The target is cingulin, from Streptococcus.

Target sequence: MVTVLDQNENKINSLKLNLEKLEDNYHRENMEIEDKLYSLEDKKNELETYLQEVYEETSHFLRQNDSDGSTFMSLNRIIESYQMELIDEYENYKQTIIVQEENSRTQFLKDRVKLENDISSLEGRKYY

Starting minibinder sequence: MDKKDIEKLKEKFEELAEAGALSEEEVKKYSDELDQAKDPFEVTKVGLKVKEIASKNPEPKVHQLMLEILELFIDIVMKDIFK

Computed backbone of the complex, before any changes:
């Protein structure tokens, strides 16, 4: 025979399981965000290396073949423009990831408070 | 990779040939290598081969074409890395 006290205990246990799942999901989301930040840093470093290699190889060619230096000056402007674009793209993507982290934390704290309050409310009834 | 960007690179290889910096055989070879490239860095490797061949040509038109090719390679890599 299931009593009102047994039904409340089952509900409390179910809410405690949900709290554990909420905390596990939040931890997993944080690990995914950290992985995104790592991947973004790797992409930035890869592209910085690429731009430097392209600059060095093209500069070497132009020293041998650019008699008035005008093409070399154009190369400098091109590479500098792309370096600035790289920084802008990196900062934009990084900011998107930071917003994702803030939203995840805010939602988690809200959901945790709700579950803790529901558990506390049911546990308080248990002693009356 | 954007197919339009690959086609622009092939057009630049043909312009190099019109300027005398590549043979028609070399244009075909490197255009086929562009079609087989699976990522932007493989595209860049093809461009480096073409740059080395064309670098022996002192014509200012060839130098300008090499810069235009450089811009296209960087655009392709930037688009792929920061989708």
């Amino acid at each position: 025979m299931v009593t009102v006290l047994d039904q409340n205990e089952n509900k409390i246990n179910s809410l405690k399981l949900n709290l554990e799942k909420l905390e596990d999901n939040y931890h997993r989301e944080n690990m995914e965000i950290e992985d995104k930040l790592y991947s973004l840093e790797d992409k930035k470093n890869e592209l910085e290396t690429y731009l430097q290699e392209v600059y060095e190889e093209t500069s070497h060619f132009l020293r041998q073949n650019d008699s008035d230096g005008s093409t070399f000056m154009s190369l400098n402007r091109i590479i500098e423009s792309y370096q600035m674009e790289l920084i802008d793209e990196y900062e934009n993507y990084k900011q998107t990831i930071i917003v994702q982290e803030e939203n995840s934390r805010t939602q988690f704290l809200k959901d945790r408070v709700k579950l803790e309050n529901d558990i506390s409310s049911l546990e308080g009834r248990k002693y009356y | 990779m954007d197919k339009k960007d690959i086609e622009k690179l092939k057009e630049k290889f043909e312009e190099l040939a019109e300027a005398g910096a590549l043979s028609e055989e070399e244009v075909k070879k490197y255009s086929d290598e562009l079609d087989q490239a699976k990522d932007p860095f493989e595209v860049t490797k093809v461009g480096l081969k073409v740059k080395e061949i064309a670098s022996k040509n002192p014509e200012p038109k060839v130098h300008q074409l090499m810069l235009e090719i450089l811009e296209l390679f960087i655009d392709i890599v930037m688009k792929d890395i920061f989708k």

All structures and effects described here come from computational prediction, not measurement, and may not reflect real binding.

The first variant paired L48F in binder helix 3 with L67T in helix 4, and was predicted to come out behind the starting design. L48 had only grazed target E57, while L67 had packed against target T71 and L75. No reliable complex emerged. Trading leucine for a small polar residue may have cost hydrophobic packing, but the mutations were not separated.

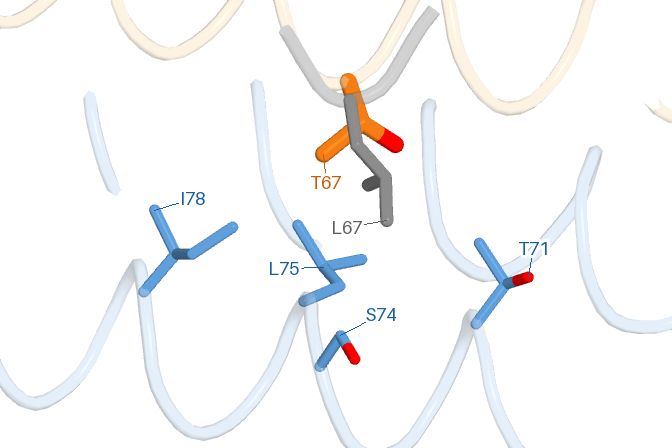
L67T beside target T71, S74, L75 and I78, with the old side chain gray, the new one orange and target residues blue. These views use one predicted model apiece and draw its polar contacts as dashes; the text goes by what most predictions agree on, which may be fewer bonds.

M78D, in helix 4, performed worse in the prediction than the parent sequence, still the starting design. The methionine had lain against target L47, Y82, E85 and L86, and the aspartate could not be placed with confidence. A short, charged side chain probably suited neither the leucines nor the nearby glutamate.

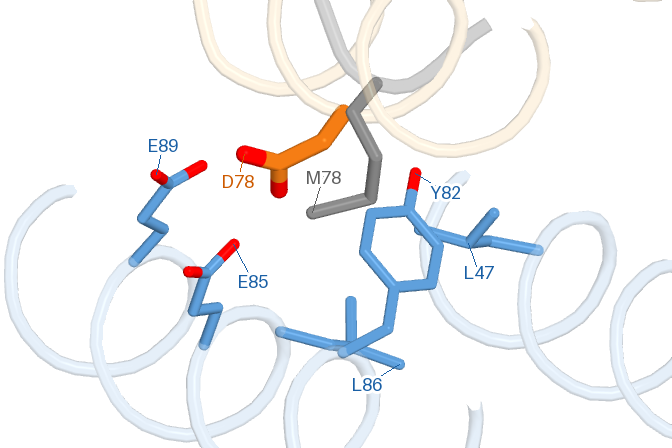
M78D with target L47, Y82, E85, L86 and E89.

With L67I and L70A together in helix 4, predicted binding worsened. The leucines had covered target T71 and L75, and target V54, respectively, and the variant had no dependable binding geometry. Both replacements were nonpolar, so changed shape or lost bulk was the likelier problem.

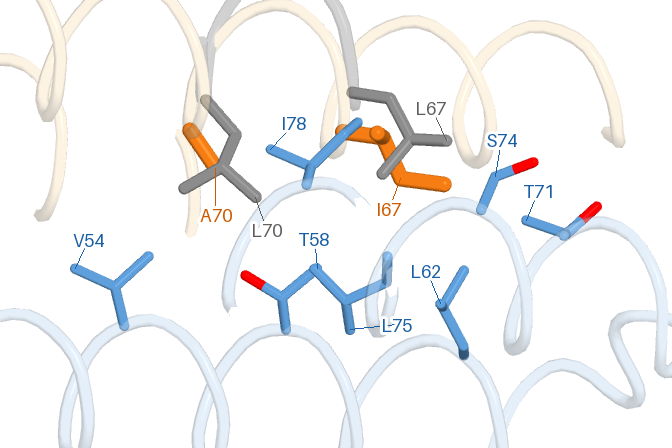
L67I and L70A near target V54, T58, T71, L75 and I78.

On the prediction, H63S in helix 4 made binding much stronger. The histidine had packed against target F61 and N65, whereas serine only brushed target L62 and T71. Binder K51 gained contact with target F61, suggesting that removing the ring let the binder settle more comfortably. This became the parent sequence.

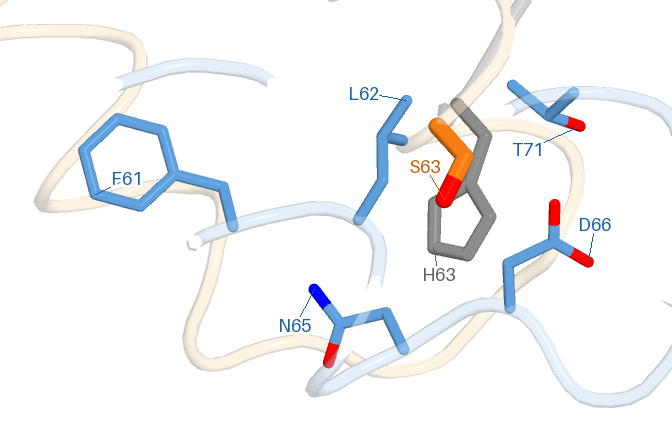
H63S with target F61, L62, N65, D66 and T71.

The M66I and E71Q variant, both mutations in helix 4, was expected to bind far less tightly than the parent sequence. M66 had rested on target F61, which isoleucine hardly reached. Q71 kept the glutamate's packing on target I78 and backbone hydrogen bond to Y82, and added packing on Y82. In helix 3, binder F41 lost target Y50, and binder K51 exchanged target T58 and F61 for a salt bridge with E57.

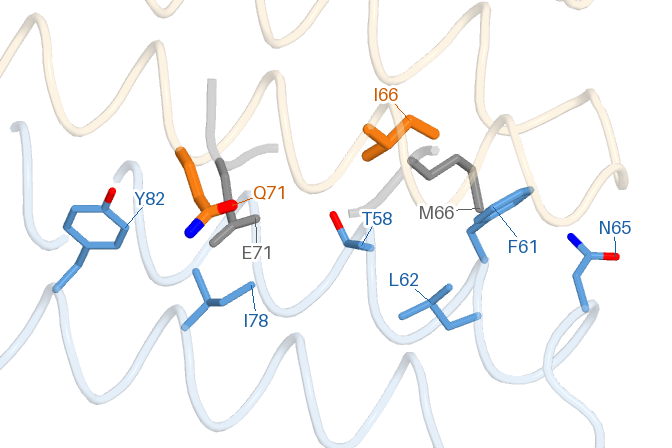
M66I and E71Q near target T58, F61, I78 and Y82.

I74E, in the middle of helix 4, was predicted to leave a much poorer binder. Isoleucine had sat among target Y50, L51, V54 and Y82, and with glutamate no convincing complex formed. Burying a carboxylate in that hydrophobic patch would probably be costly.

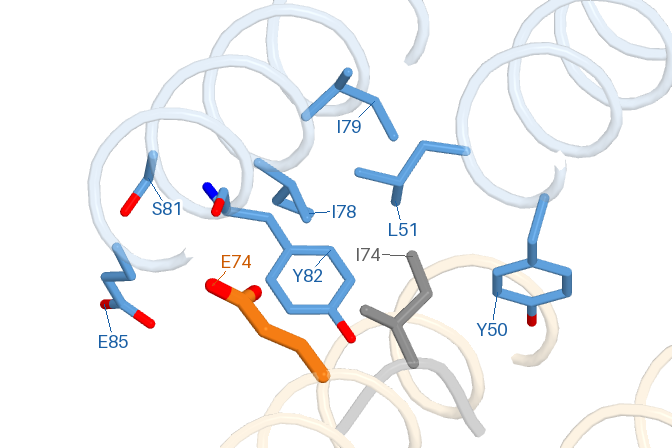
I74E near target Y50, L51, Y82 and E85.

I81V, near the end of helix 4, was computed to fall behind the parent sequence. The smaller valine still packed on target K43 and L47, so local contacts did not explain the drop. Farther away, binder F41 lost its packing on target Y50, T44 its hydrogen bond to it, and K51 its contact with target F61.

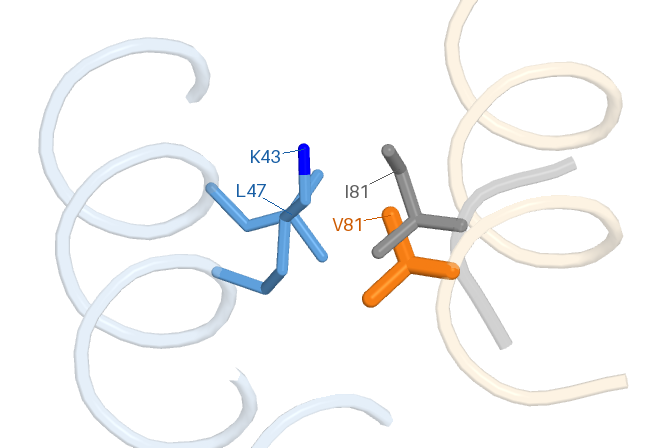
I81V with target K43 and L47.

E71Q alone performed far worse than the parent sequence in the model, so the earlier drop had not required M66I. Glutamine again preserved the contacts with target I78 and Y82, but the same helix 3 contacts disappeared as with I81V. Why removing this charge disturbed them was unclear.

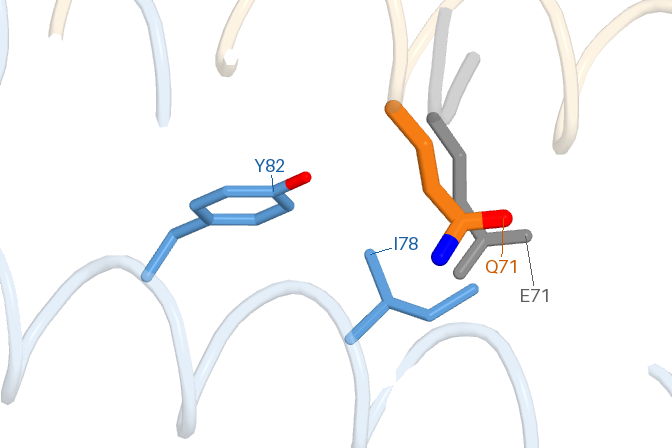
E71Q with target I78 and Y82.

With T44S in helix 3 and F73E in helix 4, predicted binding improved. Serine kept the threonine's hydrogen bond and packing with target Y50. F73 had packed on target Y50 and V54, while glutamate scarcely met Y50. Binder L48 gained target E57 and F61, and loop residue N57 gained a backbone hydrogen bond to target N65, although binder K51 lost target T58. Losing the bulky ring may have let helix 3 seat differently, but neither mutation was isolated. Both were carried into the new parent sequence.

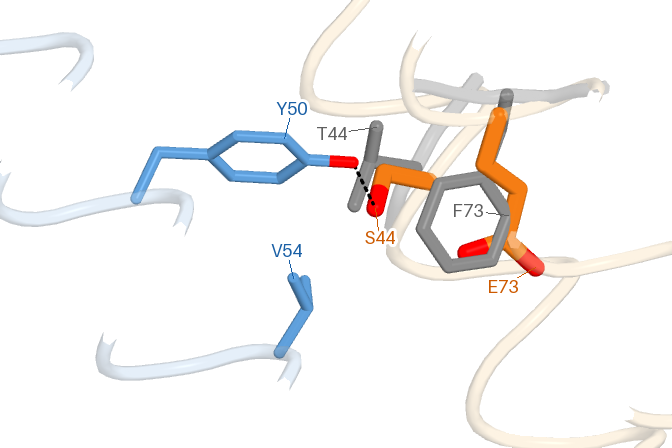
T44S and F73E with target Y50 and V54.

L48F with S55M, both in helix 3, made no real difference to predicted binding. F48 covered target E57 and F61 as leucine had. M55 retained the serine's contact with target F61 and backbone hydrogen bond to N65, and also packed on N65. This region evidently had room for larger side chains, and the result pointed tentatively to L67T as the first variant's problem.

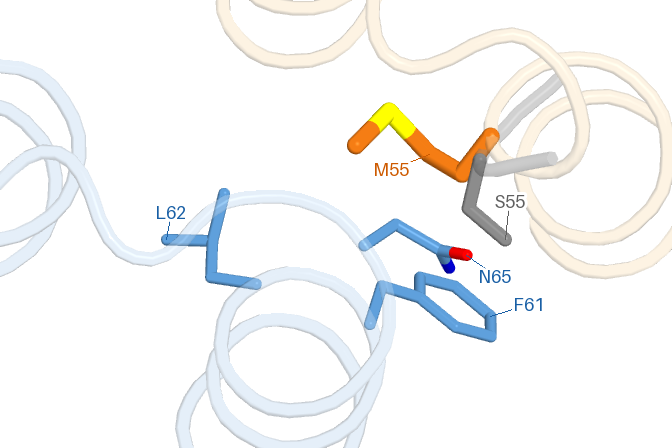
S55M with target F61, L62 and N65.

The helix 4 variant with M78Q and I81V was expected to bind about as tightly as the parent sequence. Glutamine kept target L86 but gave up the methionine's contacts with L47 and E85, while valine held target K43 and L47. Being longer and neutral may have made glutamine more acceptable than aspartate, although the parent sequence had also changed.

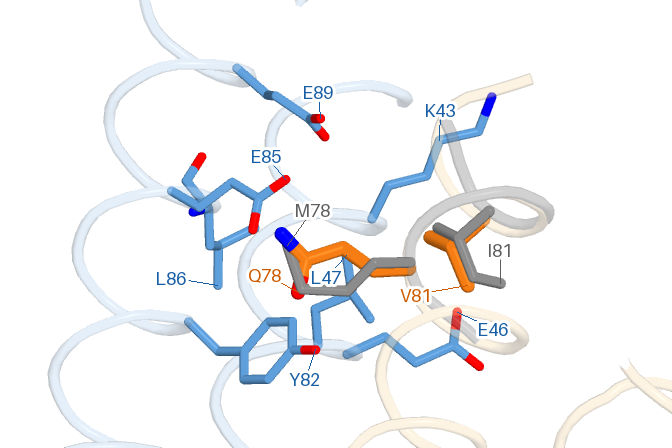
M78Q and I81V near target K43, L47, E85 and L86.

F41I with K51I, in helix 3, was predicted to leave binding essentially unchanged. I41 kept target Y50 but lost E46, and I51 packed on target F61 as lysine had. Binder L48 moved from target E57 and F61 to V54. Neither the ring nor the positive charge appeared essential.

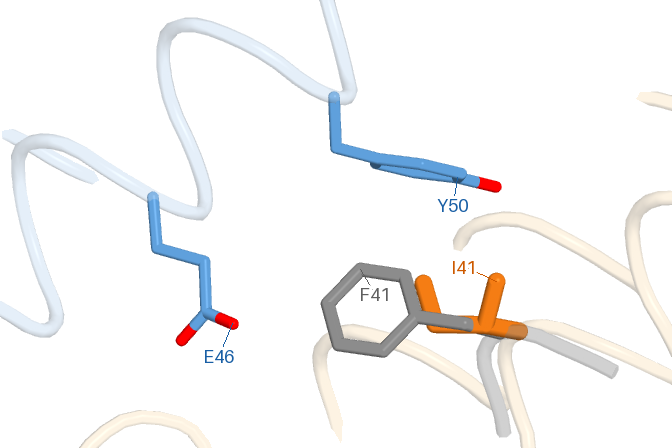
F41I with target E46 and Y50.

K51Q came out level with the parent sequence in the prediction. Glutamine stayed against target F61 and added a hydrogen bond to T58, while binder L48 lost target F61. Lysine, isoleucine and glutamine all offer carbon atoms to lay against a ring, which may be all this position needed.

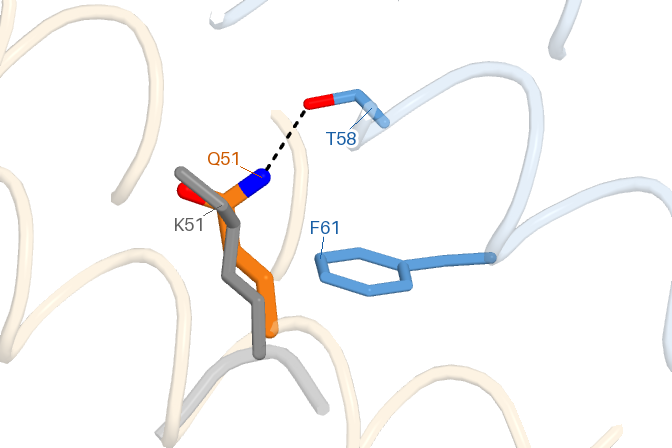
K51Q with target T58 and F61.

S63Q with M66I, in helix 4, performed on a par with the parent sequence in the model. Glutamine packed on target L62 and N65, which serine had only skimmed, while isoleucine kept target L62 but lost F61. Position 63 thus accepted a longer side chain, hinting that histidine's rigid ring had mattered more than its size.

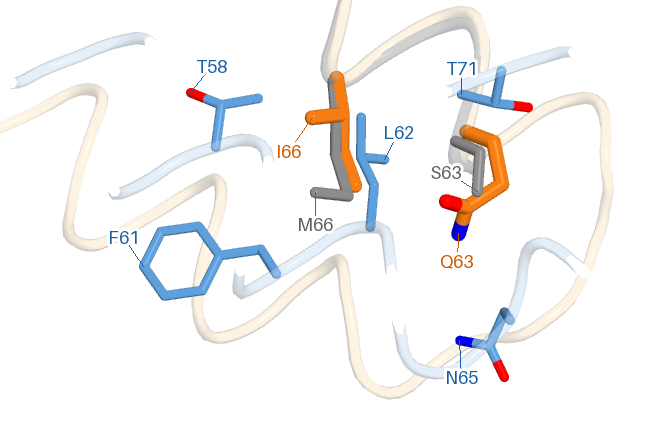
S63Q and M66I near target F61, L62, N65 and T71.

When E71Q was tried on the parent sequence carrying T44S and F73E, predicted binding held steady. The packing on target I78 and backbone hydrogen bond to Y82 remained, and this time nothing was lost elsewhere. Its earlier penalty therefore seemed to depend on the surrounding sequence.

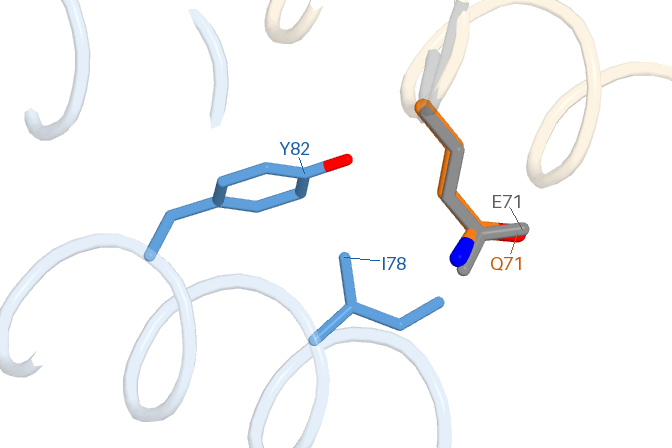
E71Q with target I78 and Y82.

F82L, at the end of helix 4, made predicted binding no different. Leucine kept the packing on target L47, L86 and E89 and the backbone hydrogen bond to Y93, but no longer packed on L40 or Y93. A smaller hydrophobic side chain apparently covered enough of this patch.

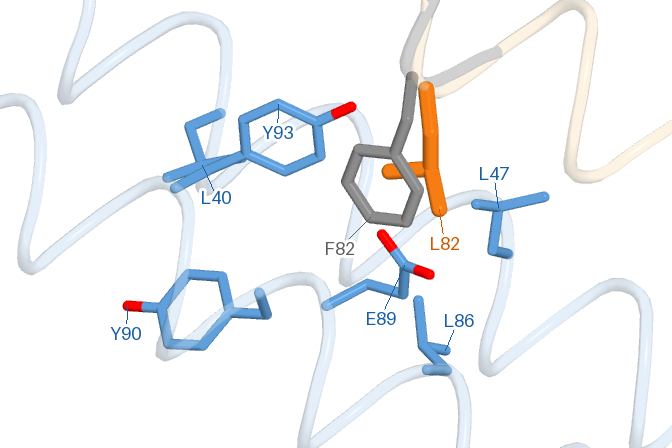
F82L near target L40, L47, L86, E89 and Y93.

The variant combining F41V in helix 3 and I81A in helix 4 was expected to bind about as well as the parent sequence. V41 made no lasting contact where phenylalanine had met target E46 and Y50, but A81 still touched target K43 and L47. Binder F82 picked up target Y90. Bulk seemed dispensable at both mutated positions.

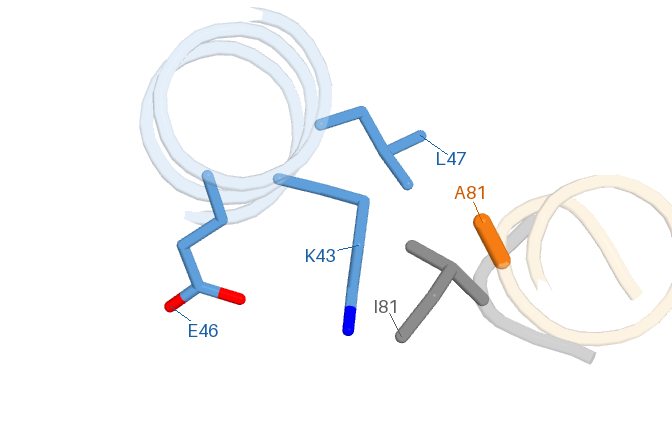
I81A with target K43, E46 and L47.

I81V alone, on the current parent sequence, was predicted to leave an equally good binder. Valine kept target K43 and L47 and added a backbone hydrogen bond to K43. As with E71Q, the helix 3 losses did not recur, suggesting that this parent sequence was more forgiving.

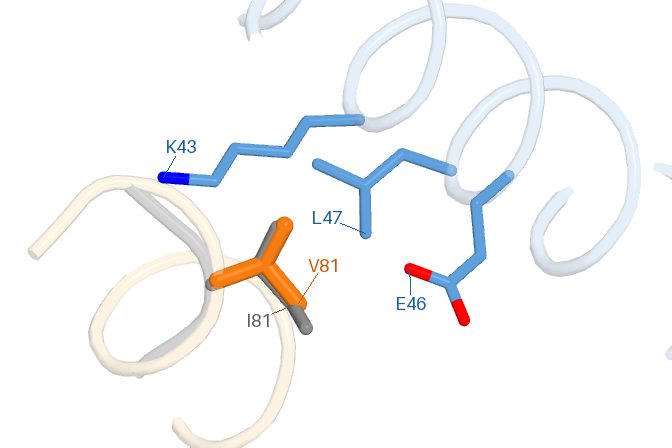
I81V with target K43, E46 and L47.

I74R with D75E, in helix 4, came out about even with the parent sequence in the prediction. Arginine left target Y50, L51 and V54, stayed on Y82, hydrogen-bonded to S81 and formed a salt bridge with E85. E75 lost the aspartate's hydrogen bond and packing with target Y82. The whole binder shifted, and its S44 lost the hydrogen bond to target Y50. Arginine could probably escape the hydrophobic patch to an acidic partner, an option glutamate had lacked.

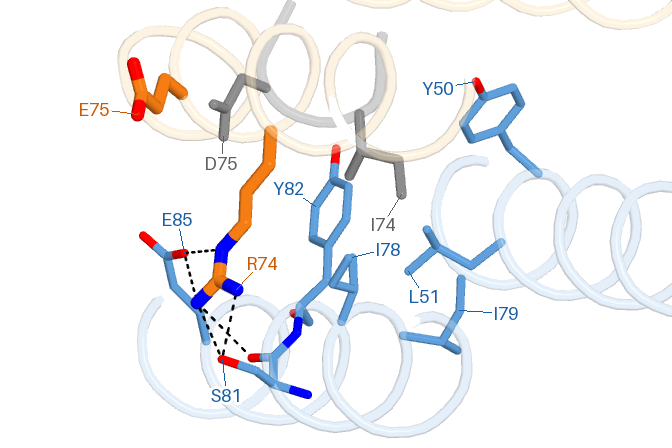
I74R and D75E near target Y50, L51, S81, Y82 and E85.

The best design carried T44S, H63S and F73E. It was predicted to bind far better than the starting design, with a confidently modelled interface.

Final sequence: MDKKDIEKLKEKFEELAEAGALSEEEVKKYSDELDQAKDPFEVSKVGLKVKEIASKNPEPKVSQLMLEILELEIDIVMKDIFK

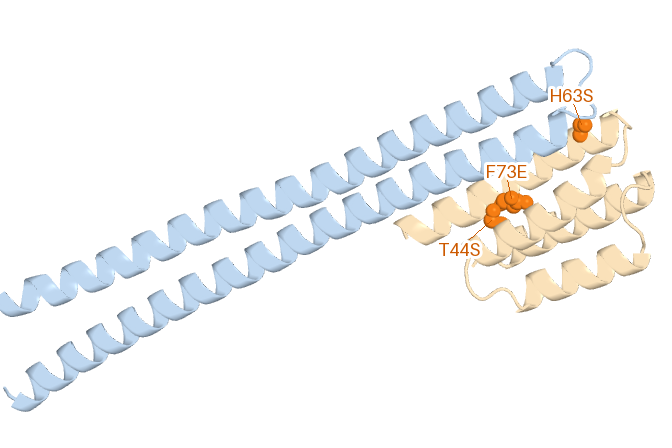
The final complex, with the target pale blue, the binder pale orange and side chains that differ from the start as orange spheres.

Overall, the predictions favored a hydrophobic stripe along binder helix 4. That meant leucines at 67 and 70 against target V54, T58, L75 and I78, isoleucine at 74 among target Y50, L51, V54 and Y82, methionine or perhaps glutamine at 78 against target L86, and phenylalanine or leucine at 82 against target L47 and L86. Arginine at 74 was tolerated alongside D75E, in a shifted pose and with no gain.

Helix 3 supported this stripe, with a small hydroxyl side chain at 44 hydrogen-bonding to target Y50, and binder positions 48, 51 and 55 covering target F61 with fairly interchangeable side chains. The predictions preferred serine or glutamine to histidine at 63, and the S44/E73 pair to T44/F73. Positions 41, 71 and 81 were permissive only once that pair was present, as far as tested, so E71 and I81 remained the safer choices. They disfavored acidic residues at 74 and 78, and variants that replaced L67, though it was never mutated alone.